Side-chain substitutions in an antibody Fv directed at a DUF5348 protein

The starting design is an antibody Fv that sits against strands and loops of a DUF5348 domain-containing protein from Bacillales. Residues are numbered sequentially along each chain, not by an antibody convention.

Target sequence: MKRKIEMCFDPDQDRWYVELNGRNFGLHCGEGFDLYIGGEPFPCRLEMDRHYYIILKDVRFNLRKSDKYMVNV

Starting design: VH: QVQLVQSGAEVKKPGASVKVSCKASGYTITKHEINWVRQAPGQGLEWMGEIYPLIGIAYYDEKFQGRVTMTRDTSISTAYMELSRLRSDDTAVYYCARGDLRTPHAFKYWGQGTTVTVSS VL: DIQMTQSPSFLSASVGDRVTITCRASQSIKSWLAWYQQKPEKAPKRLIYKASTLDSGVPSRFSGSGSGTEFTLTISSLQPEDFATYYCQQDYSEDVTFGQGTKLEIK

Modelled complex:
Amino acid sequence: MKRKIEMCFDPDQDRWYVELNGRNFGLHCGEGFDLYIGGEPFPCRLEMDRHYYIILKDVRFNLRKSDKYMVNV
Amino acid sequence: QVQLVQSGAEVKKPGASVKVSCKASGYTITKHEINWVRQAPGQGLEWMGEIYPLIGIAYYDEKFQGRVTMTRDTSISTAYMELSRLRSDDTAVYYCARGDLRTPHAFKYWGQGTTVTVSS
Amino acid sequence: DIQMTQSPSFLSASVGDRVTITCRASQSIKSWLAWYQQKPEKAPKRLIYKASTLDSGVPSRFSGSGSGTEFTLTISSLQPEDFATYYCQQDYSEDVTFGQGTKLEIK
């Protein structure tokens, strides 16, 4: 089921997650989802080297742990 | 032959703003982030922030938050850095810089620098 | 922010000397460190990334070592064109920080 929801960083578990129906789901490296930019969805996947980042249209974007991102998982 | 070419030197009065351009060639500007680094006369290098041209998102170092704006126009392969409410201690050479895919913050490519002088 | 501290701030040496510049990080940056050379009125030039990987076209007399919090740049036999200011820089955290620089002068 696709939903437009917030993806947030959990510093205690050192991972990104979404909340669905009161439950937190951790995202893993290699996982794909849609990122909303200006209300438009773009397929991307989560990766990590020393920064968490996404690959979107074969381009790297570093995520910042203090930001929230609108996604569809 | 990645090349970053910056706009020319600027002389400004305190309280004004400056907008420096950085034109990218030899690659598609949306493929890599653009960083901005400055250097006051006789001083070290100071990172100001970065922009991701594909999505238009920018991140600023805390020191510049609220005074700096980084933008781009992908149709002309150009990134911009604007610094407002200029002070005399903003006198510096301003560089745009770019890393590689695996080392985006280890800057292999640098613009030639833009000297901004702030004096009354 | 991760603080980067270089030593020495100034170094006088002669052509042919072996020179070592040290960079310390305030916390572990693993191997995510770069070294730059900057000559007057020029943009910095990257010499080394990931602590020890030499960029193409950089002379083999330059080498980098270290991990964690302590790193060194070594020039094995100083040449006239090596007199410059050298900066270390961490690329481990979300923000970028540079060392304060080491000015290498001719004795």

In CDR-H2, heavy Tyr52, Leu54 and Ile55 cover a largely hydrophobic patch around target Ile37, Val59 and Phe61, while heavy Tyr59 reaches target Arg64 and Tyr69. Heavy Pro104 in CDR-H3 rests against target Arg60, and the light chain meets target Arg50, His51, Arg64 and Lys65. All structures and binding effects described here, however plausible, are computed predictions rather than measurements. Each variant is built from and compared with the reference, the best design so far, and only an improvement replaces it.

Once heavy Tyr59Asp is introduced, the predicted interaction with the target weakens. The tyrosine lies against target Arg64 and hydrogen-bonds to target Tyr69, whereas the variant cannot be placed reliably. Aspartate might seem suited to a nearby arginine, but it probably lacks the reach and surface of the ring.

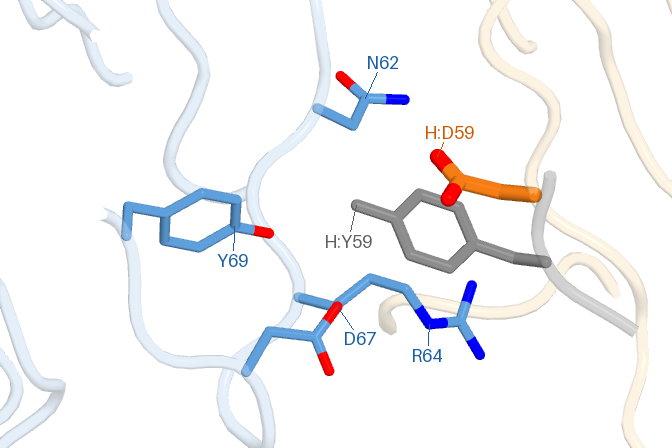
Heavy Tyr59Asp near target Asn62, Arg64, Asp67 and Tyr69, with the old side chain gray, the new one orange and target residues blue. Only one of the repeated predictions is pictured each time, with dashes for its possible hydrogen bonds; some don't hold up in repeat predictions, and the text doesn't count them.

The heavy Ile55Trp variant is expected to lose affinity for the target. The isoleucine fits against target Ile37 and Phe61, and with tryptophan the binding geometry becomes uncertain. Both residues are hydrophobic, which suggests that the indole is too bulky for this site.

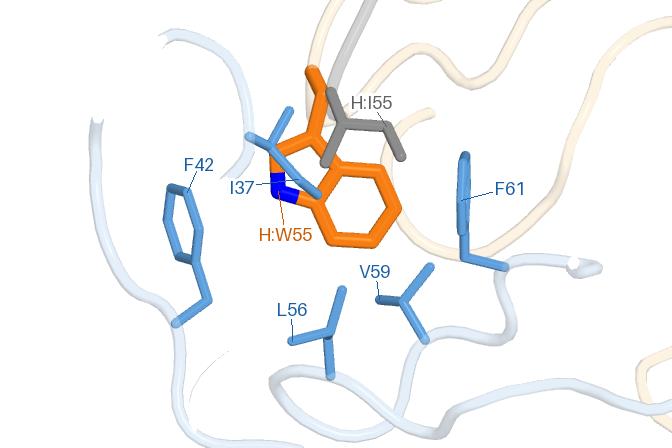
Heavy Ile55Trp with target Ile37, Phe42, Val59 and Phe61.

Combining heavy Tyr52Met, light Trp32Asp and light Asp95Leu disfavors modelled binding. In the reference, heavy Tyr52 contacts target Phe61 and hydrogen-bonds to the backbone of target Asn62, light Trp32 covers target Arg50, and light Asp95 forms a salt bridge with target Arg64. The variant has no dependable placement, and the loss cannot be apportioned among the missing rings and charge.

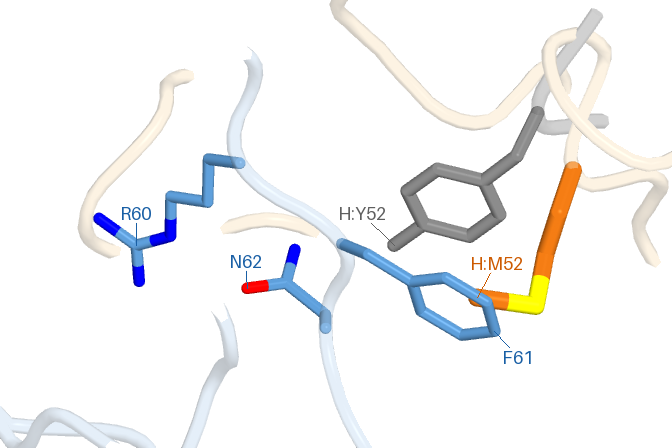
Heavy Tyr52Met beside target Arg60, Phe61 and Asn62.

The computed effect of heavy Asp100Glu, Arg102Asp and His105Tyr together is negative. The original CDR-H3 residues are peripheral: heavy Asp100 has no persistent contact, heavy Arg102 grazes target Arg50, and heavy His105 brushes target His51 and Asn62. These contacts do not explain the loss, and the variant's own arrangement is unresolved.

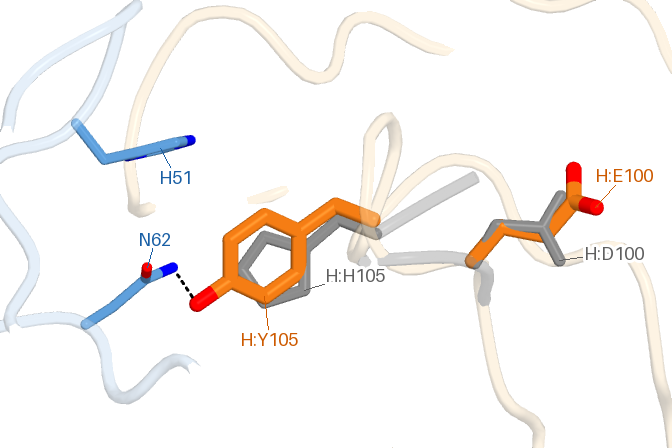
Heavy His105Tyr and Asp100Glu with target His51 and Asn62.

The heavy Leu101Trp variant, built from the reference, is predicted to be the stronger binder. Leucine at this CDR-H3 position only skims target Arg60, whereas tryptophan lies against both target Ile55 and Arg60. A broad ring plausibly suits a surface made of an aliphatic side chain and a long arginine with a planar tip. The substitution is carried forward.

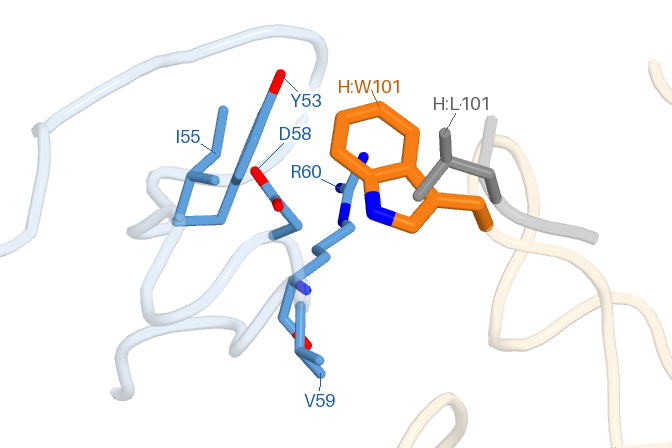
Heavy Leu101Trp near target Tyr53, Ile55 and Arg60.

Once heavy Trp101Val is introduced, the modelled interaction weakens. Valine gives up target Ile55 and keeps only marginal contact with target Arg60, much like the original leucine. Hydrophobicity alone seems insufficient here without the size to reach the surface.

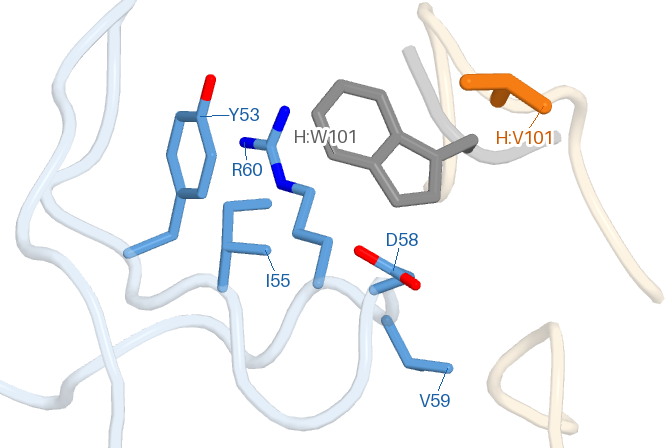
Heavy Trp101Val near target Tyr53, Ile55 and Arg60.

The heavy Ile55Val variant is expected to keep roughly the affinity of the reference. Valine retains target Ile37 but loses target Phe61. Heavy Leu54 also leaves that phenylalanine, while heavy Ile57 and Tyr59 come into contact with it, which may compensate. The reference keeps its isoleucine.

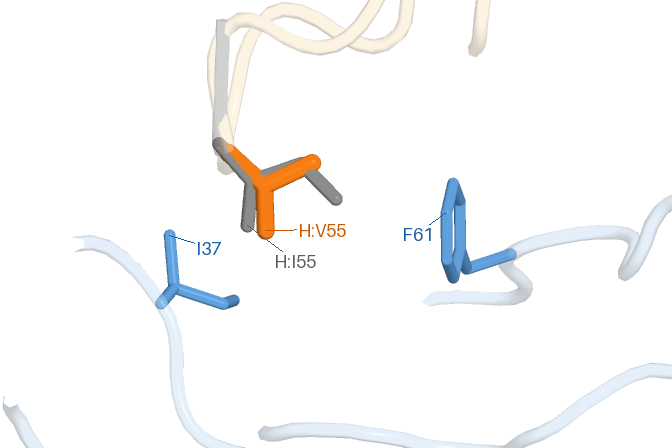
Heavy Ile55Val with target Ile37 and Phe61.

Light Tyr92His, in CDR-L3, has an essentially neutral influence on predicted binding and is not retained. Histidine preserves the backbone hydrogen bond to target His51 but loses the tyrosine's packing against target Arg50. Elsewhere, heavy Tyr59 gains target Phe61 as heavy Leu54 releases target Lys57 and Phe61. The contact made by the light Tyr92 ring appears dispensable in this setting.

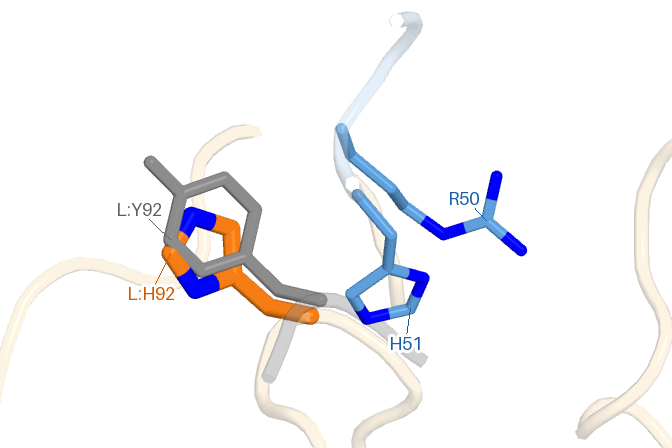
Light Tyr92His beside target Arg50 and His51.

The effect of light Trp32Leu on computed binding is strongly negative. The CDR-L1 tryptophan lies against target Arg50, and with leucine no trustworthy complex emerges. An indole can offer arginine a wide face and a cation–π interaction, which is probably what both leucine and the earlier aspartate lack.

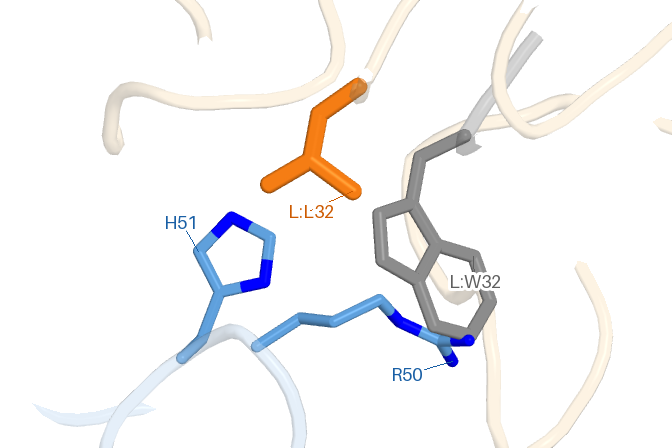
Light Trp32Leu beside target Arg50 and His51.

Built from the reference, the heavy Arg102Lys variant is predicted to be neither appreciably stronger nor weaker. Either residue hydrogen-bonds to target Arg50 through its own backbone, so exchanging one positive side chain for another plausibly matters little. The arginine stays.

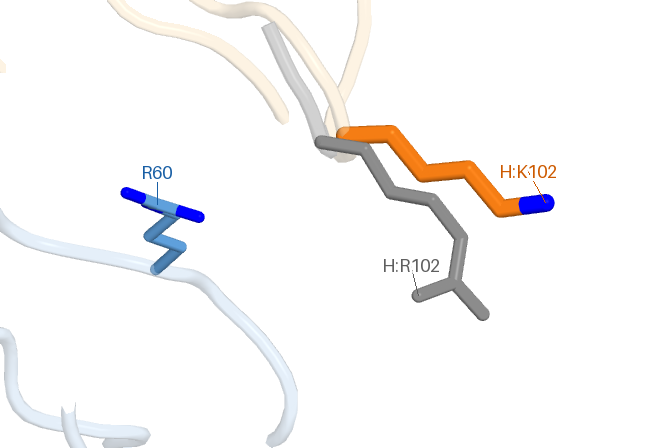
Heavy Arg102Lys with target Arg60.

Once light Glu94Asp is introduced, the predicted interaction weakens sharply. This CDR-L3 glutamate rests against target Arg64 and Lys65, hydrogen-bonding through its backbone to the former and through its side chain to the backbone of the latter. The aspartate variant cannot be positioned with confidence. Since the charge is unchanged, the likely cause is a side chain one methylene too short.

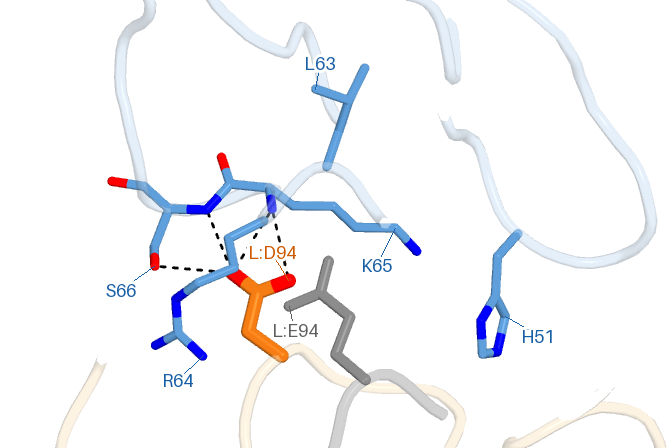
Light Glu94Asp near target Leu63, Arg64, Lys65 and Ser66.

The heavy Lys31His variant is expected to lose affinity. Lysine in CDR-H1 makes only glancing contact with target Lys57 and Val59, and histidine keeps just the latter. So small a change in contacts does not readily account for the result.

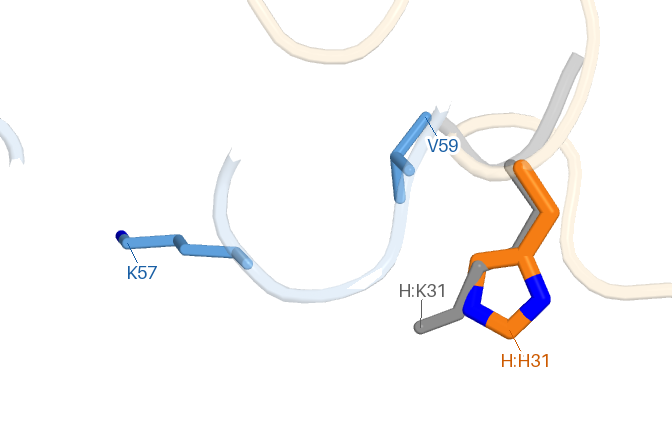
Heavy Lys31His with target Lys57 and Val59.

Heavy Tyr52Phe disfavors modelled binding. The ring still meets target Phe61, but removing the hydroxyl removes the hydrogen bond to the backbone of target Asn62. Heavy Tyr59 takes up a bond to that backbone and, with heavy Ile57, replaces heavy Leu54 against target Phe61. The rearrangement apparently fails to make up for the hydroxyl, which the earlier methionine also lacks.

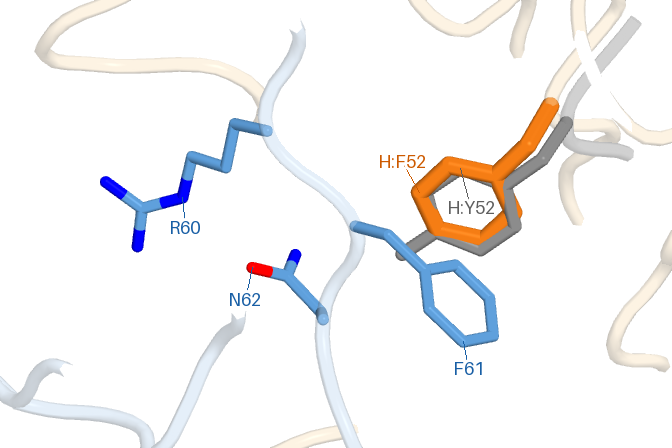
Heavy Tyr52Phe beside target Arg60, Phe61 and Asn62.

The predicted effect of heavy Pro104Asp on binding is strongly positive. Proline merely rests against target Arg60. Aspartate keeps that contact, forms salt bridges with target Arg50 and Arg60, and hydrogen-bonds to target Asn62, which also gains a bond from heavy Tyr52. Target Arg50 gives up its hydrogen bond with heavy Arg102 and its salt bridge with light Asp91, but a carboxylate shared between the arginines seems to outweigh those losses. This variant becomes the reference.

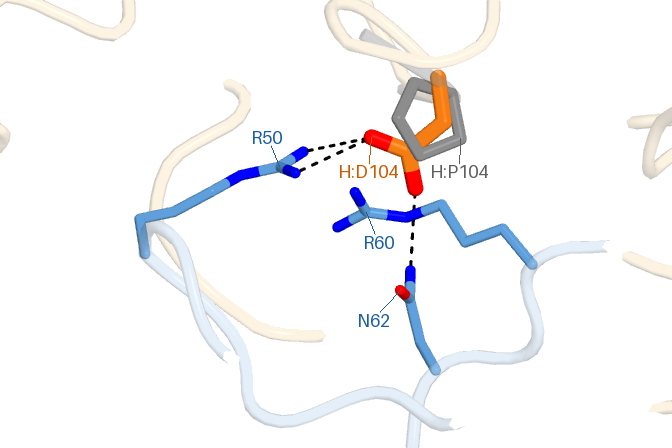
Heavy Pro104Asp with target Arg50, Arg60 and Asn62.

The heavy Tyr59Glu variant, built from this reference, is predicted to be the weaker binder. Glutamate still lies along target Arg64 and adds a salt bridge to it, but loses the hydrogen bond to target Tyr69 and brings negative charge close to target Asp67. Taken with the aspartate variant, this suggests that the site prefers a neutral, hydrogen-bonding ring to an acid.

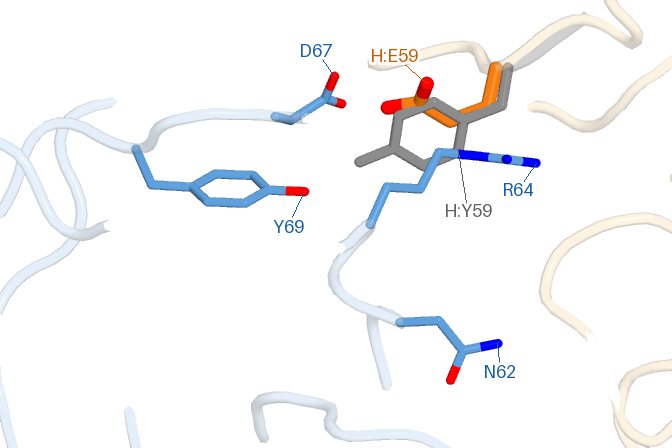
Heavy Tyr59Glu near target Arg64, Asp67 and Tyr69.

Once heavy Ile55Val, heavy Trp101Phe and light Asp55Ser are introduced together, the computed interaction strengthens. Heavy Val55 keeps target Ile37 and Phe61. Heavy Phe101, like the tryptophan it replaces, contacts target Tyr53, Ile55 and Arg60, and its backbone adds a hydrogen bond to that arginine. Light position 55, in CDR-L2, has no lasting target contact before or after. Meanwhile heavy Tyr52 settles against target Arg60 and Asn62, and heavy Tyr59 bonds to the backbone of target Asn62. No single substitution can be credited, and all three are carried forward.

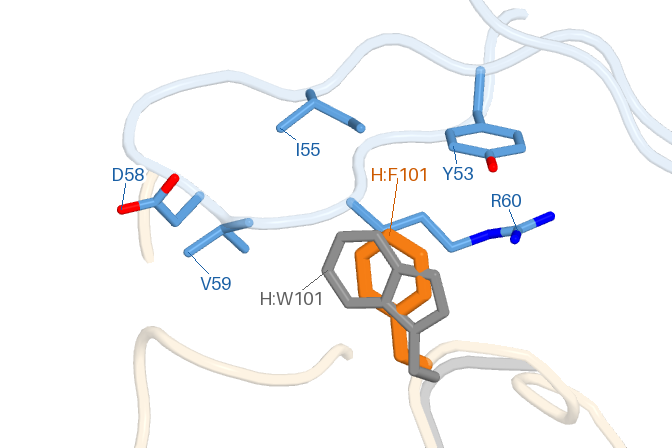
Heavy Trp101Phe near target Tyr53, Ile55 and Arg60.

The variant combining heavy Asp104Pro, light Lys30Arg and light Tyr92His is expected to lose a great deal of affinity. Proline still touches target Arg60 but forfeits the salt bridges and the bond to target Asn62. Heavy Tyr52 loses contacts with target Arg60 and Asn62, although heavy Arg102 regains its backbone bond to target Arg50. Light Arg30 brushes target Asp49 and Arg50, where lysine has no regular contact, and light His92 again keeps its bond to target His51 while losing target Arg50. The earlier single substitutions at heavy 104 and light 92 point to the proline as the likely main cause, though light Lys30Arg is untested alone.

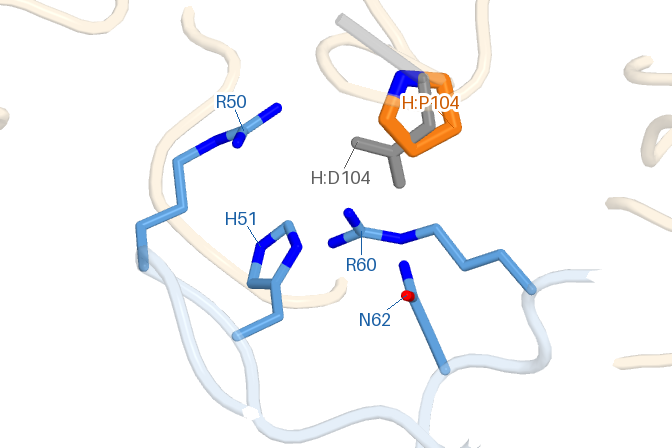
Heavy Asp104Pro with target Arg50, His51, Arg60 and Asn62.

Light Ser93Thr has a roughly neutral influence on predicted binding and is not adopted. Both residues hydrogen-bond to target His51 through the CDR-L3 backbone, an interaction presumably indifferent to the added methyl group.

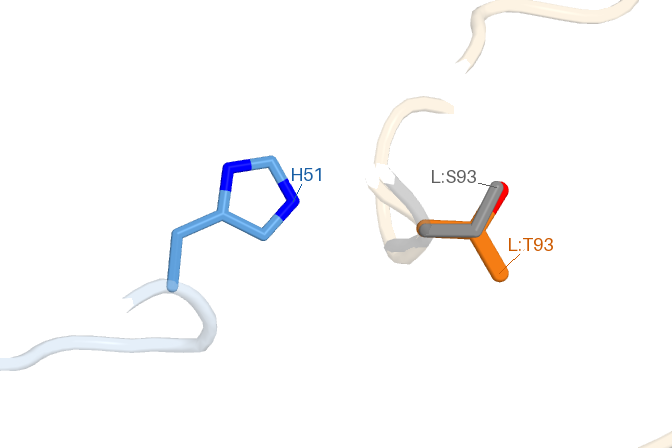
Light Ser93Thr beside target His51.

The best design overall differs from the start by heavy Ile55Val, Leu101Phe and Pro104Asp and by light Asp55Ser. It is predicted to bind far better than the starting design, and its interface is modelled with confidence.

Final design: VH: QVQLVQSGAEVKKPGASVKVSCKASGYTITKHEINWVRQAPGQGLEWMGEIYPLVGIAYYDEKFQGRVTMTRDTSISTAYMELSRLRSDDTAVYYCARGDFRTDHAFKYWGQGTTVTVSS VL: DIQMTQSPSFLSASVGDRVTITCRASQSIKSWLAWYQQKPEKAPKRLIYKASTLSSGVPSRFSGSGSGTEFTLTISSLQPEDFATYYCQQDYSEDVTFGQGTKLEIK

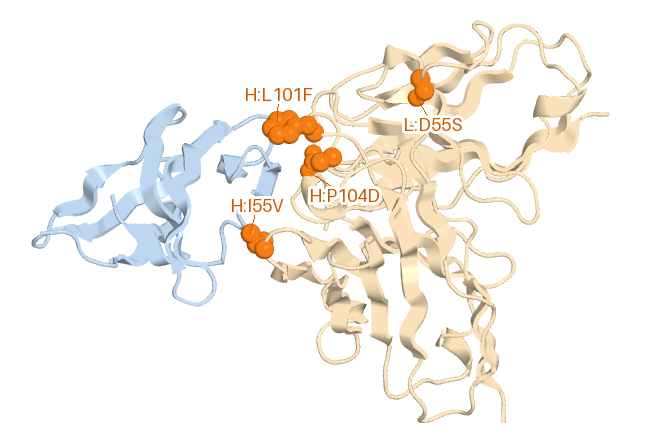
The final complex, with the target pale blue, the binder pale orange and the side chains that differ from the start as orange spheres.

The predictions favor a binder that meets this target's arginines with both well-placed acids and aromatic rings. The clearest gain comes from aspartate at heavy 104, which links target Arg50, Arg60 and Asn62. Heavy 101 is best filled by a ring, phenylalanine or tryptophan, over target Tyr53, Ile55 and Arg60, and light 32 by tryptophan against target Arg50. At target Arg64 and Lys65, light 94 appears to need the full length of glutamate. Heavy Glu50 and light Asp95 form salt bridges with target Arg64 in the final model, though neither is tested alone. Around target Ile37, Phe61 and Asn62, the favored arrangement is a modest branched residue at heavy 55, flanked by hydrogen-bonding tyrosines at heavy 52 and 59.

Conservative changes are tolerated at heavy 102 and light 92 and 93, where the hydrogen bonds come from the backbone. The predictions argue against acids at heavy 59, tryptophan at heavy 55, histidine at heavy 31, removal of the hydroxyl at heavy 52, a return to proline at heavy 104, and aliphatic replacements for the rings at heavy 101 and light 32.